# Side-chain preferences at a nanobody interface with a DUF2795 protein

## The sequences and the site

The target is a DUF2795 domain-containing protein from Streptomyces sp. WMMB 322, or possibly one domain of it: MSMDVTRLEIARHLEPLFAHGGTADRDALLRAVSASRPEVAQVLGQLPVRQFTSLRQIWEYLPQVPIGL

The starting binder is a nanobody (VHH) of 121 residues: QVQLQESGGGLEQPGGSLRLSCATSGVTGRILLLGWYRQAPGKQRELVATFILEDDIYYADFVEGRFTISRDNAKNTVYLQMNGLRPEDTAVYYCHAKIEDSVTGREEHYWGQGTQVTVSS

Predicted starting complex, target first:
């Protein structure tokens, strides 16, 4: 198995996009990770094409992603 | 040294409420996870809720909107507001932190001693 993608790792990349009330669509989330972690980008590719107003909103679409305990 | 101290447990009736507190001290690194686990007799310890970094939050499915995690960074304290308590919520509740050491970069887990929550049937 390759290293598993975790919610903690995703949050490390994406949290700045939502700082100060920021929003992002799926493409912005993908751009934020694609150069550094292609396996994270692959997971985020499962997200619907929509605007997200907080990081918490993505997890309902990614229930299989572990916390990173 | 990192210390986590829970308080606020007790005996409640079904439908009641409790607020758990976890005071943290000795933290010199970056908190990656900060939250609550529980363990009922004869069961494995299970995650209830946790902050992920600063603002992201996870709740286990069994919480069903009944519990709310919050934090007061000025007091170095994380809270679990527990509403709509049910007998199956009876467990020892543990504060948990995953902290990245600022010098070594190693990630370490820390646990409190636990606080008992009992919901009578």
């Amino acid at each position: 198995m390759s290293m598993d993608v975790t919610r903690l790792e995703i949050a490390r990349h994406l949290e700045p996009l939502f700082a100060h009330g920021g929003t992002a669509d799926r493409d912005a989330l993908l751009r934020a990770v694609s150069a550094s972690r292609p396996e994270v980008a692959q997971v985020l590719g499962q997200l619907p094409v929509r605007q997200f107003t907080s990081l918490r909103q993505i997890w309902e679409y990614l229930p299989q992603v572990p916390i990173g305990l | 040294q990192v210390q986590l101290q829970e308080s606020g447990g007790g005996l409640e009736q079904p439908g009641g409420s409790l607020r758990l507190s976890c005071a943290t001290s000795g933290v010199t690194g970056r908190i990656l996870l900060l939250g609550w686990y529980r363990q009922a007799p004869g069961k494995q310890r299970e995650l209830v809720a946790t902050f992920i970094l600063e603002d992201d939050i996870y709740y286990a499915d069994f919480v069903e909107g009944r519990f709310t995690i919050s934090r007061d960074n000025a007091k170095n304290t994380v809270y679990l507001q527990m509403n709509g308590l049910r007998p199956e919520d009876t467990a020892v509740y543990y504060c948990h932190a995953k902290i990245e050491d600022s010098v070594t970069g190693r990630e370490e887990h820390y646990w409190g001693q636990g606080t008992q929550v009992t919901v009578s049937s």

Residues are numbered sequentially along each chain, without an antibody numbering scheme. Every structure here is computed, and each effect described reflects a model's assessment of the interface, with no measurement behind it.

The target presents a helical stretch bearing R7, L8, A11, R12 and E15, another bearing R56 and W59, and a terminal loop ending in I67, G68 and L69. In the starting design, the binder's CDR2 lies across both helices and reaches the loop. CDR1 touches the target's L8, R12 and loop, while CDR3 supplies salt bridges to R12 and a hydrogen bond to the backbone of G68. Each round alters the best design so far and is judged against it.

## CDR2 beside the target's I67

The I52T substitution is predicted to compromise affinity for the target severely. The binder's I52 rests against the target's R7, L8 and I67, and with threonine there the model cannot place the nanobody reliably. Threonine keeps the branched shape but is smaller and carries a hydroxyl, so it probably fills this largely nonpolar space poorly.

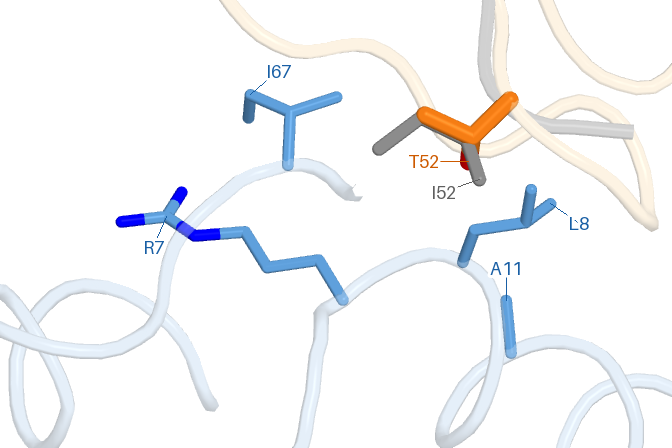
I52T laid onto the earlier design's pose near the target's R7, L8, A11 and I67, with the old side chain gray, the new one orange and target residues blue. In every panel, a dashed line is a polar contact in that particular model; the text goes by what most predictions agree on, which may be fewer bonds.

The thing to know about T50N is that it is expected to weaken the interaction. The binder's T50 only grazes the target's I67, yet the asparagine variant has no dependable binding arrangement. So light a contact does not explain the loss, and threonine may instead help to shape CDR2.

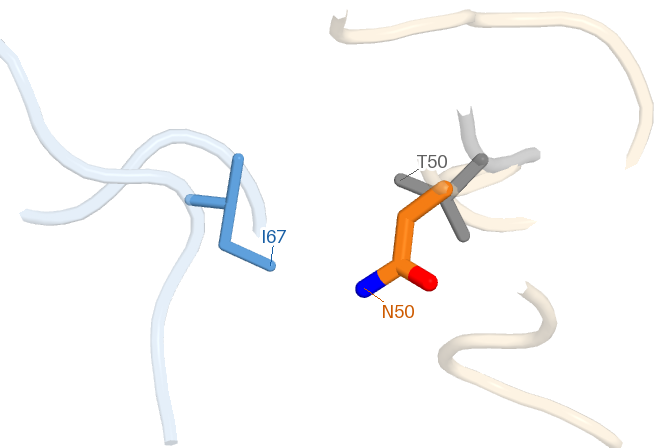
T50N beside the target's I67.

## The target's R12 and E15

With E107Q in place, the binder roughly matches the best design so far in predicted binding, and E107 stays. This CDR3 glutamate forms a salt bridge with the target's R12, which glutamine merely brushes. Elsewhere, small packing gains and losses accompany the change. The bridge seems dispensable, perhaps because the binder's E100 also pairs with R12.

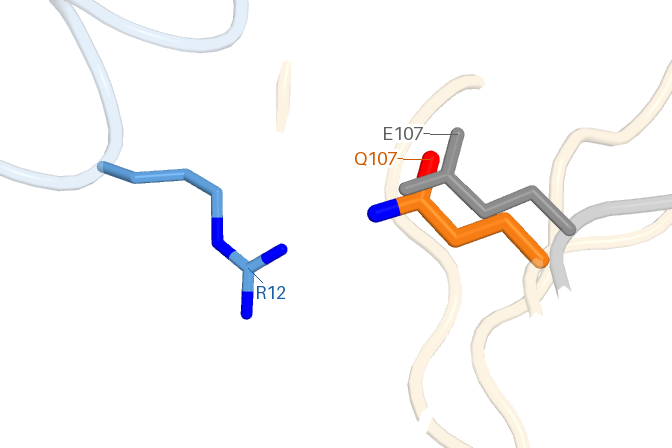
E107Q beside the target's R12.

When E54R is applied, binding is predicted to strengthen, and the substitution is carried forward. The original CDR2 glutamate sits at the fringe of the target's E15, an acid beside an acid. Arginine lies against E15, forms a salt bridge with it and adds a backbone hydrogen bond. Complementary charge is the likely benefit, even though the binder's R30 now sits near the target's similarly charged R12.

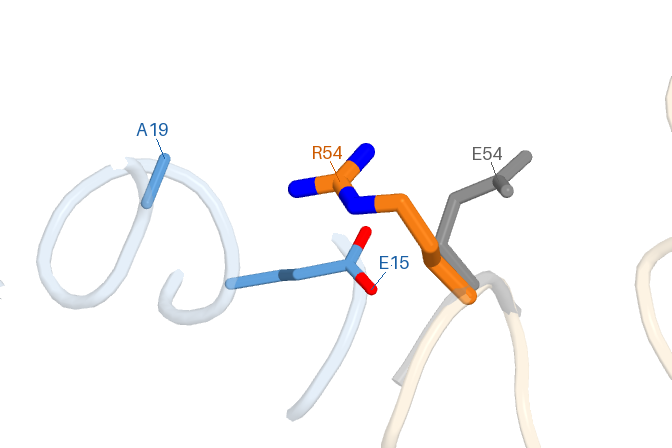
E54R with the target's E15 and A19.

T50G/E107K appears highly detrimental to predicted binding. The variant has no trustworthy pose in which to follow the former contacts with the target's I67 and R12. Glycine could loosen CDR2, and lysine puts a positive charge where an acid faced arginine. Either could be responsible, and this round cannot separate them.

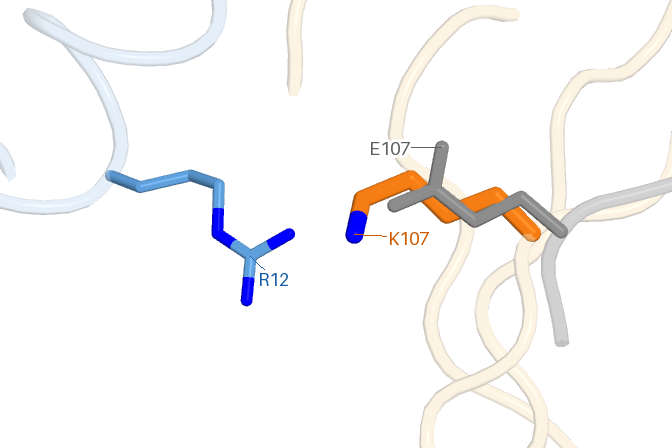
E107K, one of the paired substitutions, beside the target's R12.

The L53P/K98R pair sharply compromises computed affinity, again leaving the complex unresolved. Beforehand, the binder's L53 covers the target's L8, A11, R12 and E15, while K98 in CDR3 hydrogen-bonds to the backbone of the target's G68. Proline would shrink that cover and constrain CDR2, whereas arginine preserves lysine's charge. Proline is thus the more plausible cause, although it is not tested alone.

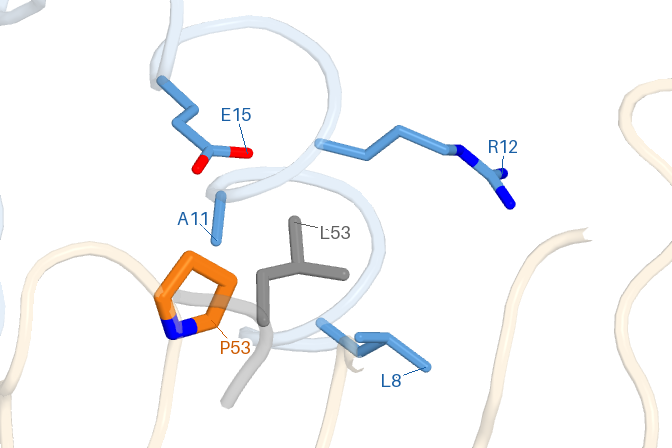
L53P with the target's L8, A11, R12 and E15.

## The edges of the interface

The thing to know about L33I/D55I is that it strengthens the modelled interaction, so both substitutions are kept. In CDR1, isoleucine meets the target's L69 just as leucine does. In CDR2, D55 makes a backbone hydrogen bond to the target's R56 but holds its negative charge near E15, whereas I55 nestles against the target's E15 and F18. The binder's K98 also gains contact with L69. Trading repulsion for nonpolar packing is an attractive explanation, but the gain belongs to the pair.

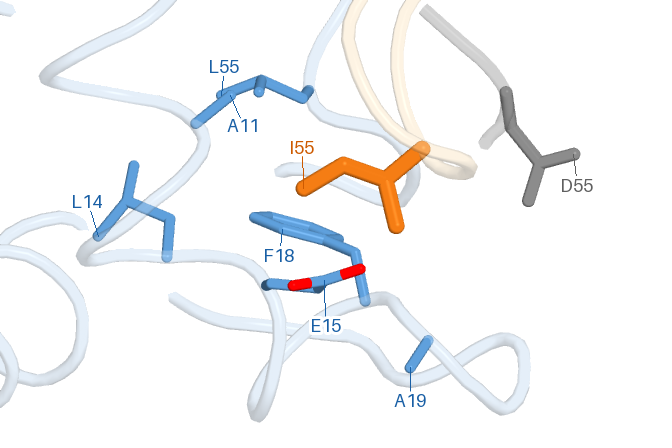
D55I among the target's A11, L14, E15, F18, A19 and L55.

With E100T in place, the binder is predicted to underperform the best design so far. The salt bridge from E100 to the target's R12 disappears, and the short, neutral threonine finds no lasting partner. The binder's R30 no longer sits close to R12, but this evidently does not compensate. Of the CDR3 glutamates, E100 seems to matter more than E107.

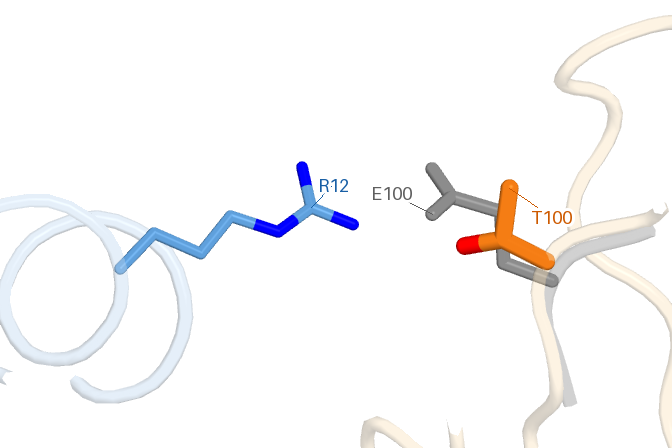
E100T beside the target's R12.

When I57L is applied, predicted binding remains about the same, and isoleucine is retained. Leucine leans more fully on the target's R56, which I57 only skims in this design, and the binder's I33 picks up the target's L8. The added packing brings no evident return, suggesting that this CDR2 position is peripheral.

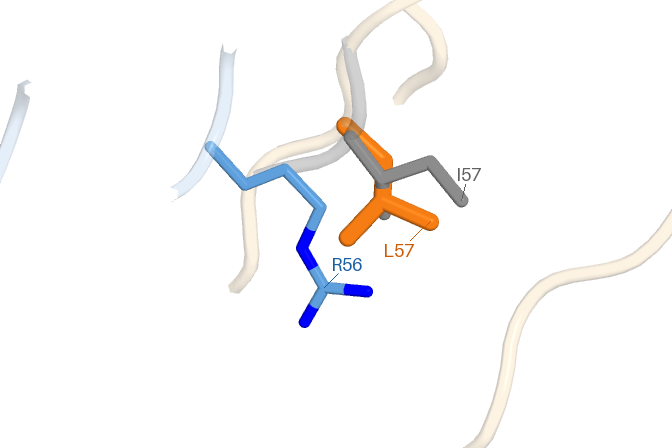
I57L beside the target's R56.

R30K/I57V appears inconsequential for predicted binding and is not adopted. In CDR1, R30 lies near the target's R12, while lysine instead forms a salt bridge with the target's E15. Valine at 57 touches the target's R56 as lightly as isoleucine does. The better-looking charge arrangement yields no net gain, possibly because the binder's R54 already pairs with E15.

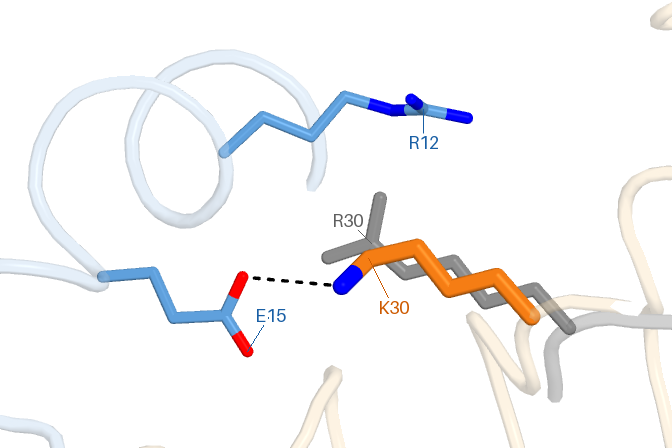
R30K with the target's R12 and E15.

The I55S substitution compromises predicted affinity. Serine loses the binder's contact with the target's F18 and only just reaches E15. Because serine is also uncharged, this comparison suggests that position 55 benefits from nonpolar bulk as such, beyond any relief from removing the original aspartate.

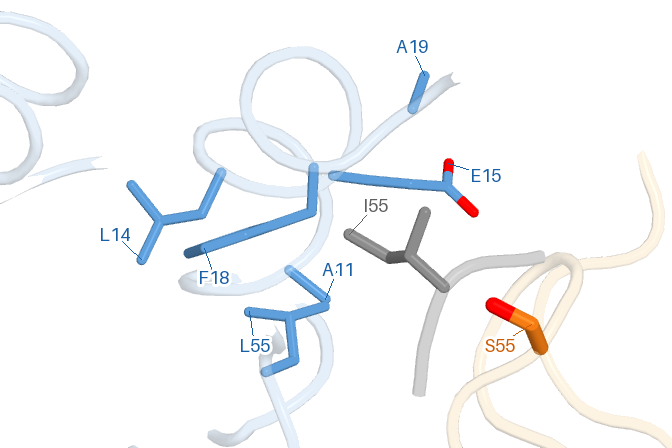
I55S among the target's A11, L14, E15, F18, A19 and L55.

## Around the target's L8 and terminal loop

The thing to know about L53N is that it greatly weakens the predicted interaction. The binder's leucine spans the target's L8, A11, R12 and E15, whereas asparagine leaves the model without a settled pose. The two side chains are similar in shape, so polarity is the likely problem. This surface includes the hydrocarbon stems of R12 and E15, which suit a hydrophobic neighbor despite their charged tips.

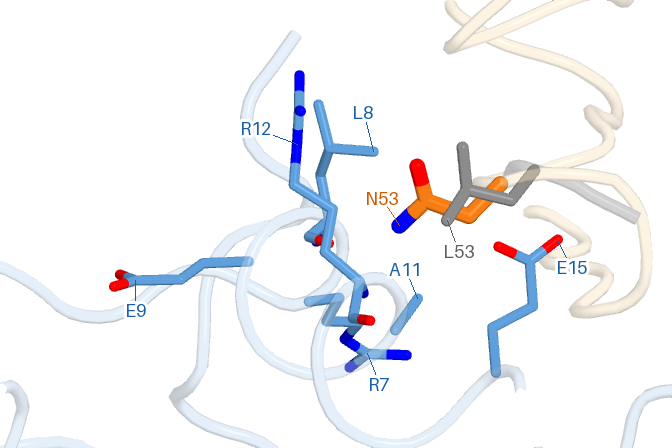
L53N laid onto the earlier design's pose, with the target's R7, L8, E9, A11, R12 and E15.

With Y58G/K98R in place, the binder falls below the best design so far in computed binding. Glycine removes the CDR2 ring that rests on the target's I67, leaving only faint contact with R7 and I67. Arginine at 98 keeps lysine's interactions with the target's G68 and L69 and adds a hydrogen bond to the L69 backbone. Loss of the ring is the likelier cause, though arginine has appeared only in unfavorable pairs and cannot be cleared.

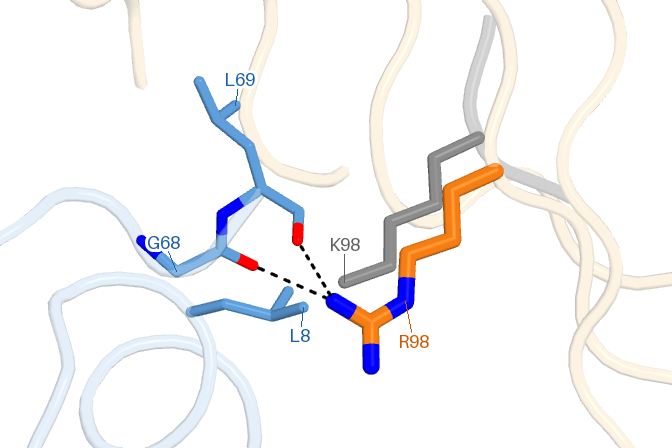
K98R with the target's L8, G68 and L69.

When I52V is applied, binding is expected to weaken. Valine, shorter by one carbon, still meets the target's L8 but no longer reaches R7 or I67. Together with the larger loss for threonine, this suggests that binder position 52 needs both hydrophobicity and enough length to connect the target's helix with its loop.

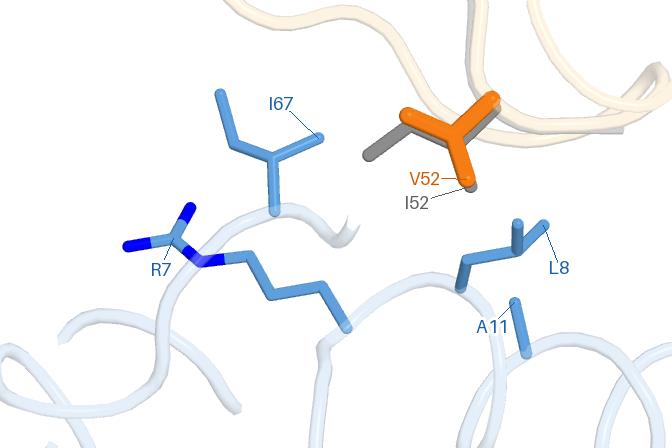
I52V with the target's R7, L8, A11 and I67.

## CDR1 and CDR2 along the helix

R30E appears beneficial to predicted binding and joins the design. A positive charge near the target's R12 becomes a negative one that forms a salt bridge with it. Meanwhile the binder's E107 gives up its own bridge to R12, and L32 stops touching that residue. Since one bridge replaces another, the advantage may lie in a more favorable overall charge around R12.

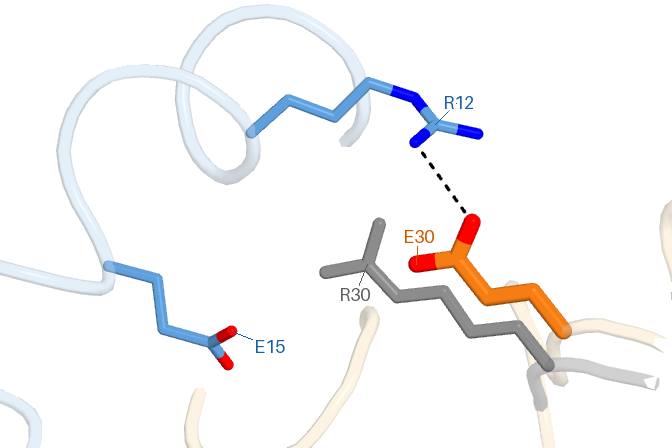
R30E with the target's R12 and E15.

The L53F substitution boosts predicted affinity and is carried forward. In the preceding design, the binder's leucine contacts the target's L8, A11 and R12, while phenylalanine shifts the coverage to A11, R12 and E15. The binder's L32 returns to R12. The gain comes despite losing the E30 salt bridge and the backbone hydrogen bonds from the binder's R54 and I55 to E15. A broad nonpolar ring probably covers this helix well, consistent with the poor results involving asparagine and proline.

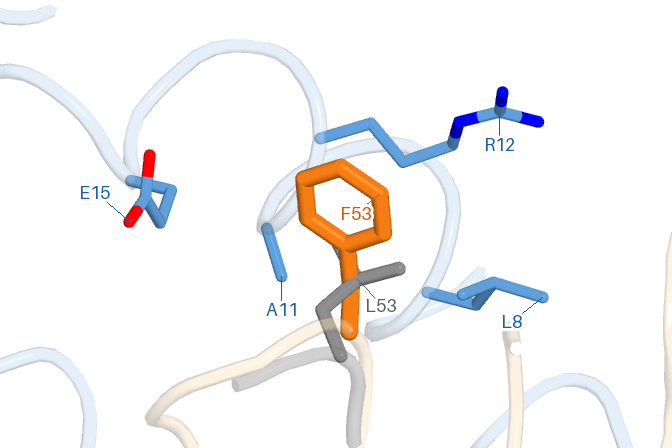
L53F with the target's L8, A11, R12 and E15.

The thing to know about I33M is that it drastically weakens the modelled interaction. The binder's isoleucine touches the target's L69, whereas methionine extends to L8, I67 and G68 as well, and the binder's D56 gains a salt bridge to the target's R7. However, the binder's I55 parts from the target's L55, and K98 no longer packs against L69. The longer chain may displace its neighbors, but the contacts do not account for so large a drop.

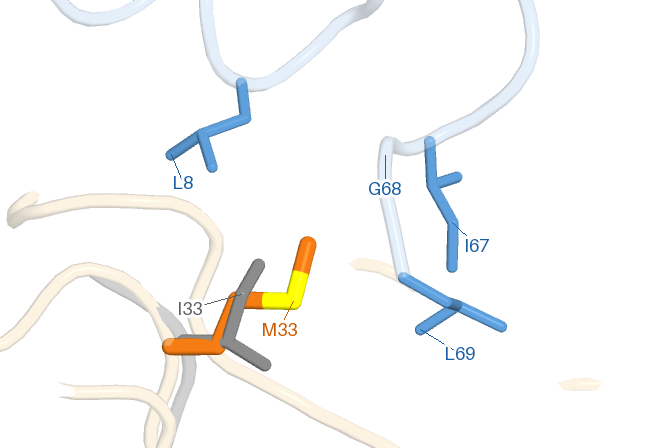
I33M with the target's L8, I67, G68 and L69.

With F53L/R54T in place, the binder is computed to underperform the best design so far. Leucine regains the target's L8, while threonine exchanges arginine's packing and salt bridge with the target's E15 for hydrogen bonds. The binder's E30 again pairs with R12 and I55 recovers its backbone hydrogen bond, but L32 leaves R12. Reversing the favorable L53F could explain the decline by itself, so threonine's share is unknown.

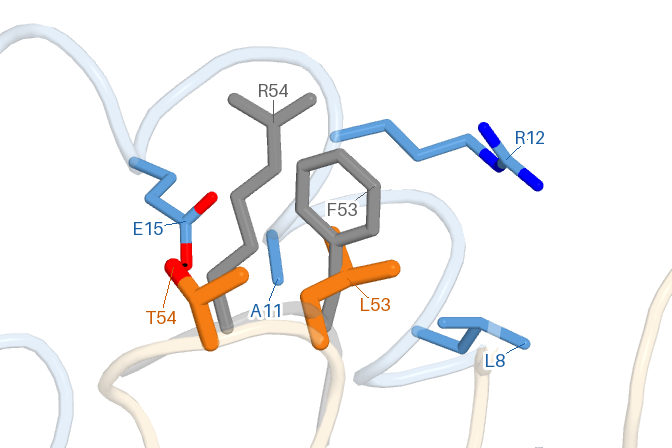
F53L/R54T with the target's L8, A11, R12 and E15.

When L32R/Y58W is applied, predicted binding weakens greatly, and no reliable complex emerges. The binder's L32 normally lies on the target's L8 and R12, where arginine would replace a hydrophobic surface and bring like charges together. Tryptophan at 58 may also be too bulky beside the target's I67. Neither explanation is tested separately.

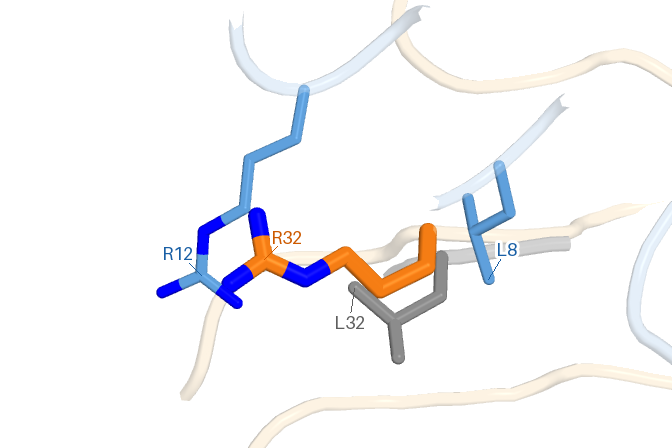
L32R with the target's L8 and R12.

## What the target wants from a binder

The best design overall is the one obtained with L53F, carrying R30E/L33I/L53F/R54 in the form R30E, L33I, L53F, E54R and D55I relative to the start. Its interface is modelled with confidence, and it is predicted to bind far better than the starting nanobody.

Its sequence is: QVQLQESGGGLEQPGGSLRLSCATSGVTGEILILGWYRQAPGKQRELVATFIFRIDIYYADFVEGRFTISRDNAKNTVYLQMNGLRPEDTAVYYCHAKIEDSVTGREEHYWGQGTQVTVSS

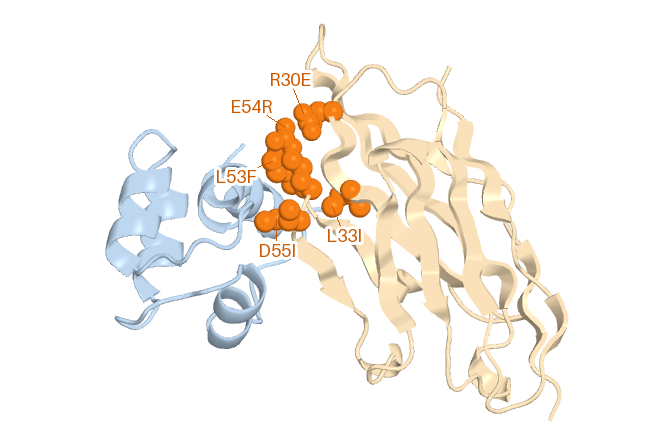
The whole final complex, with the target pale blue, the binder pale orange and side chains that differ from the start as orange spheres.

The predictions favor a hydrophobic CDR2 surface at the heart of the interface. They prefer isoleucine at binder position 52 to span the target's R7, L8 and I67, phenylalanine at 53 over A11, R12 and E15, and isoleucine at 55 against E15, F18 and L55. Around these, they favor complementary charges: arginine at 54 for the target's E15, glutamate at 100 for R12, and glutamate over arginine at 30, even though its salt bridge does not persist.

The binder's T50 and a branched aliphatic residue at 33 are best retained. L32, Y58 and K98 are also prudent to keep, although the evidence for them comes only from paired substitutions, and D56 contacts the target's W59 but is never varied. Position 57 tolerates similar aliphatic residues, and 107 tolerates glutamine. The predictions argue against smaller or polar residues at 52, 53 and 55, against methionine at 33 and, more tentatively, against added positive charge facing the target's R12.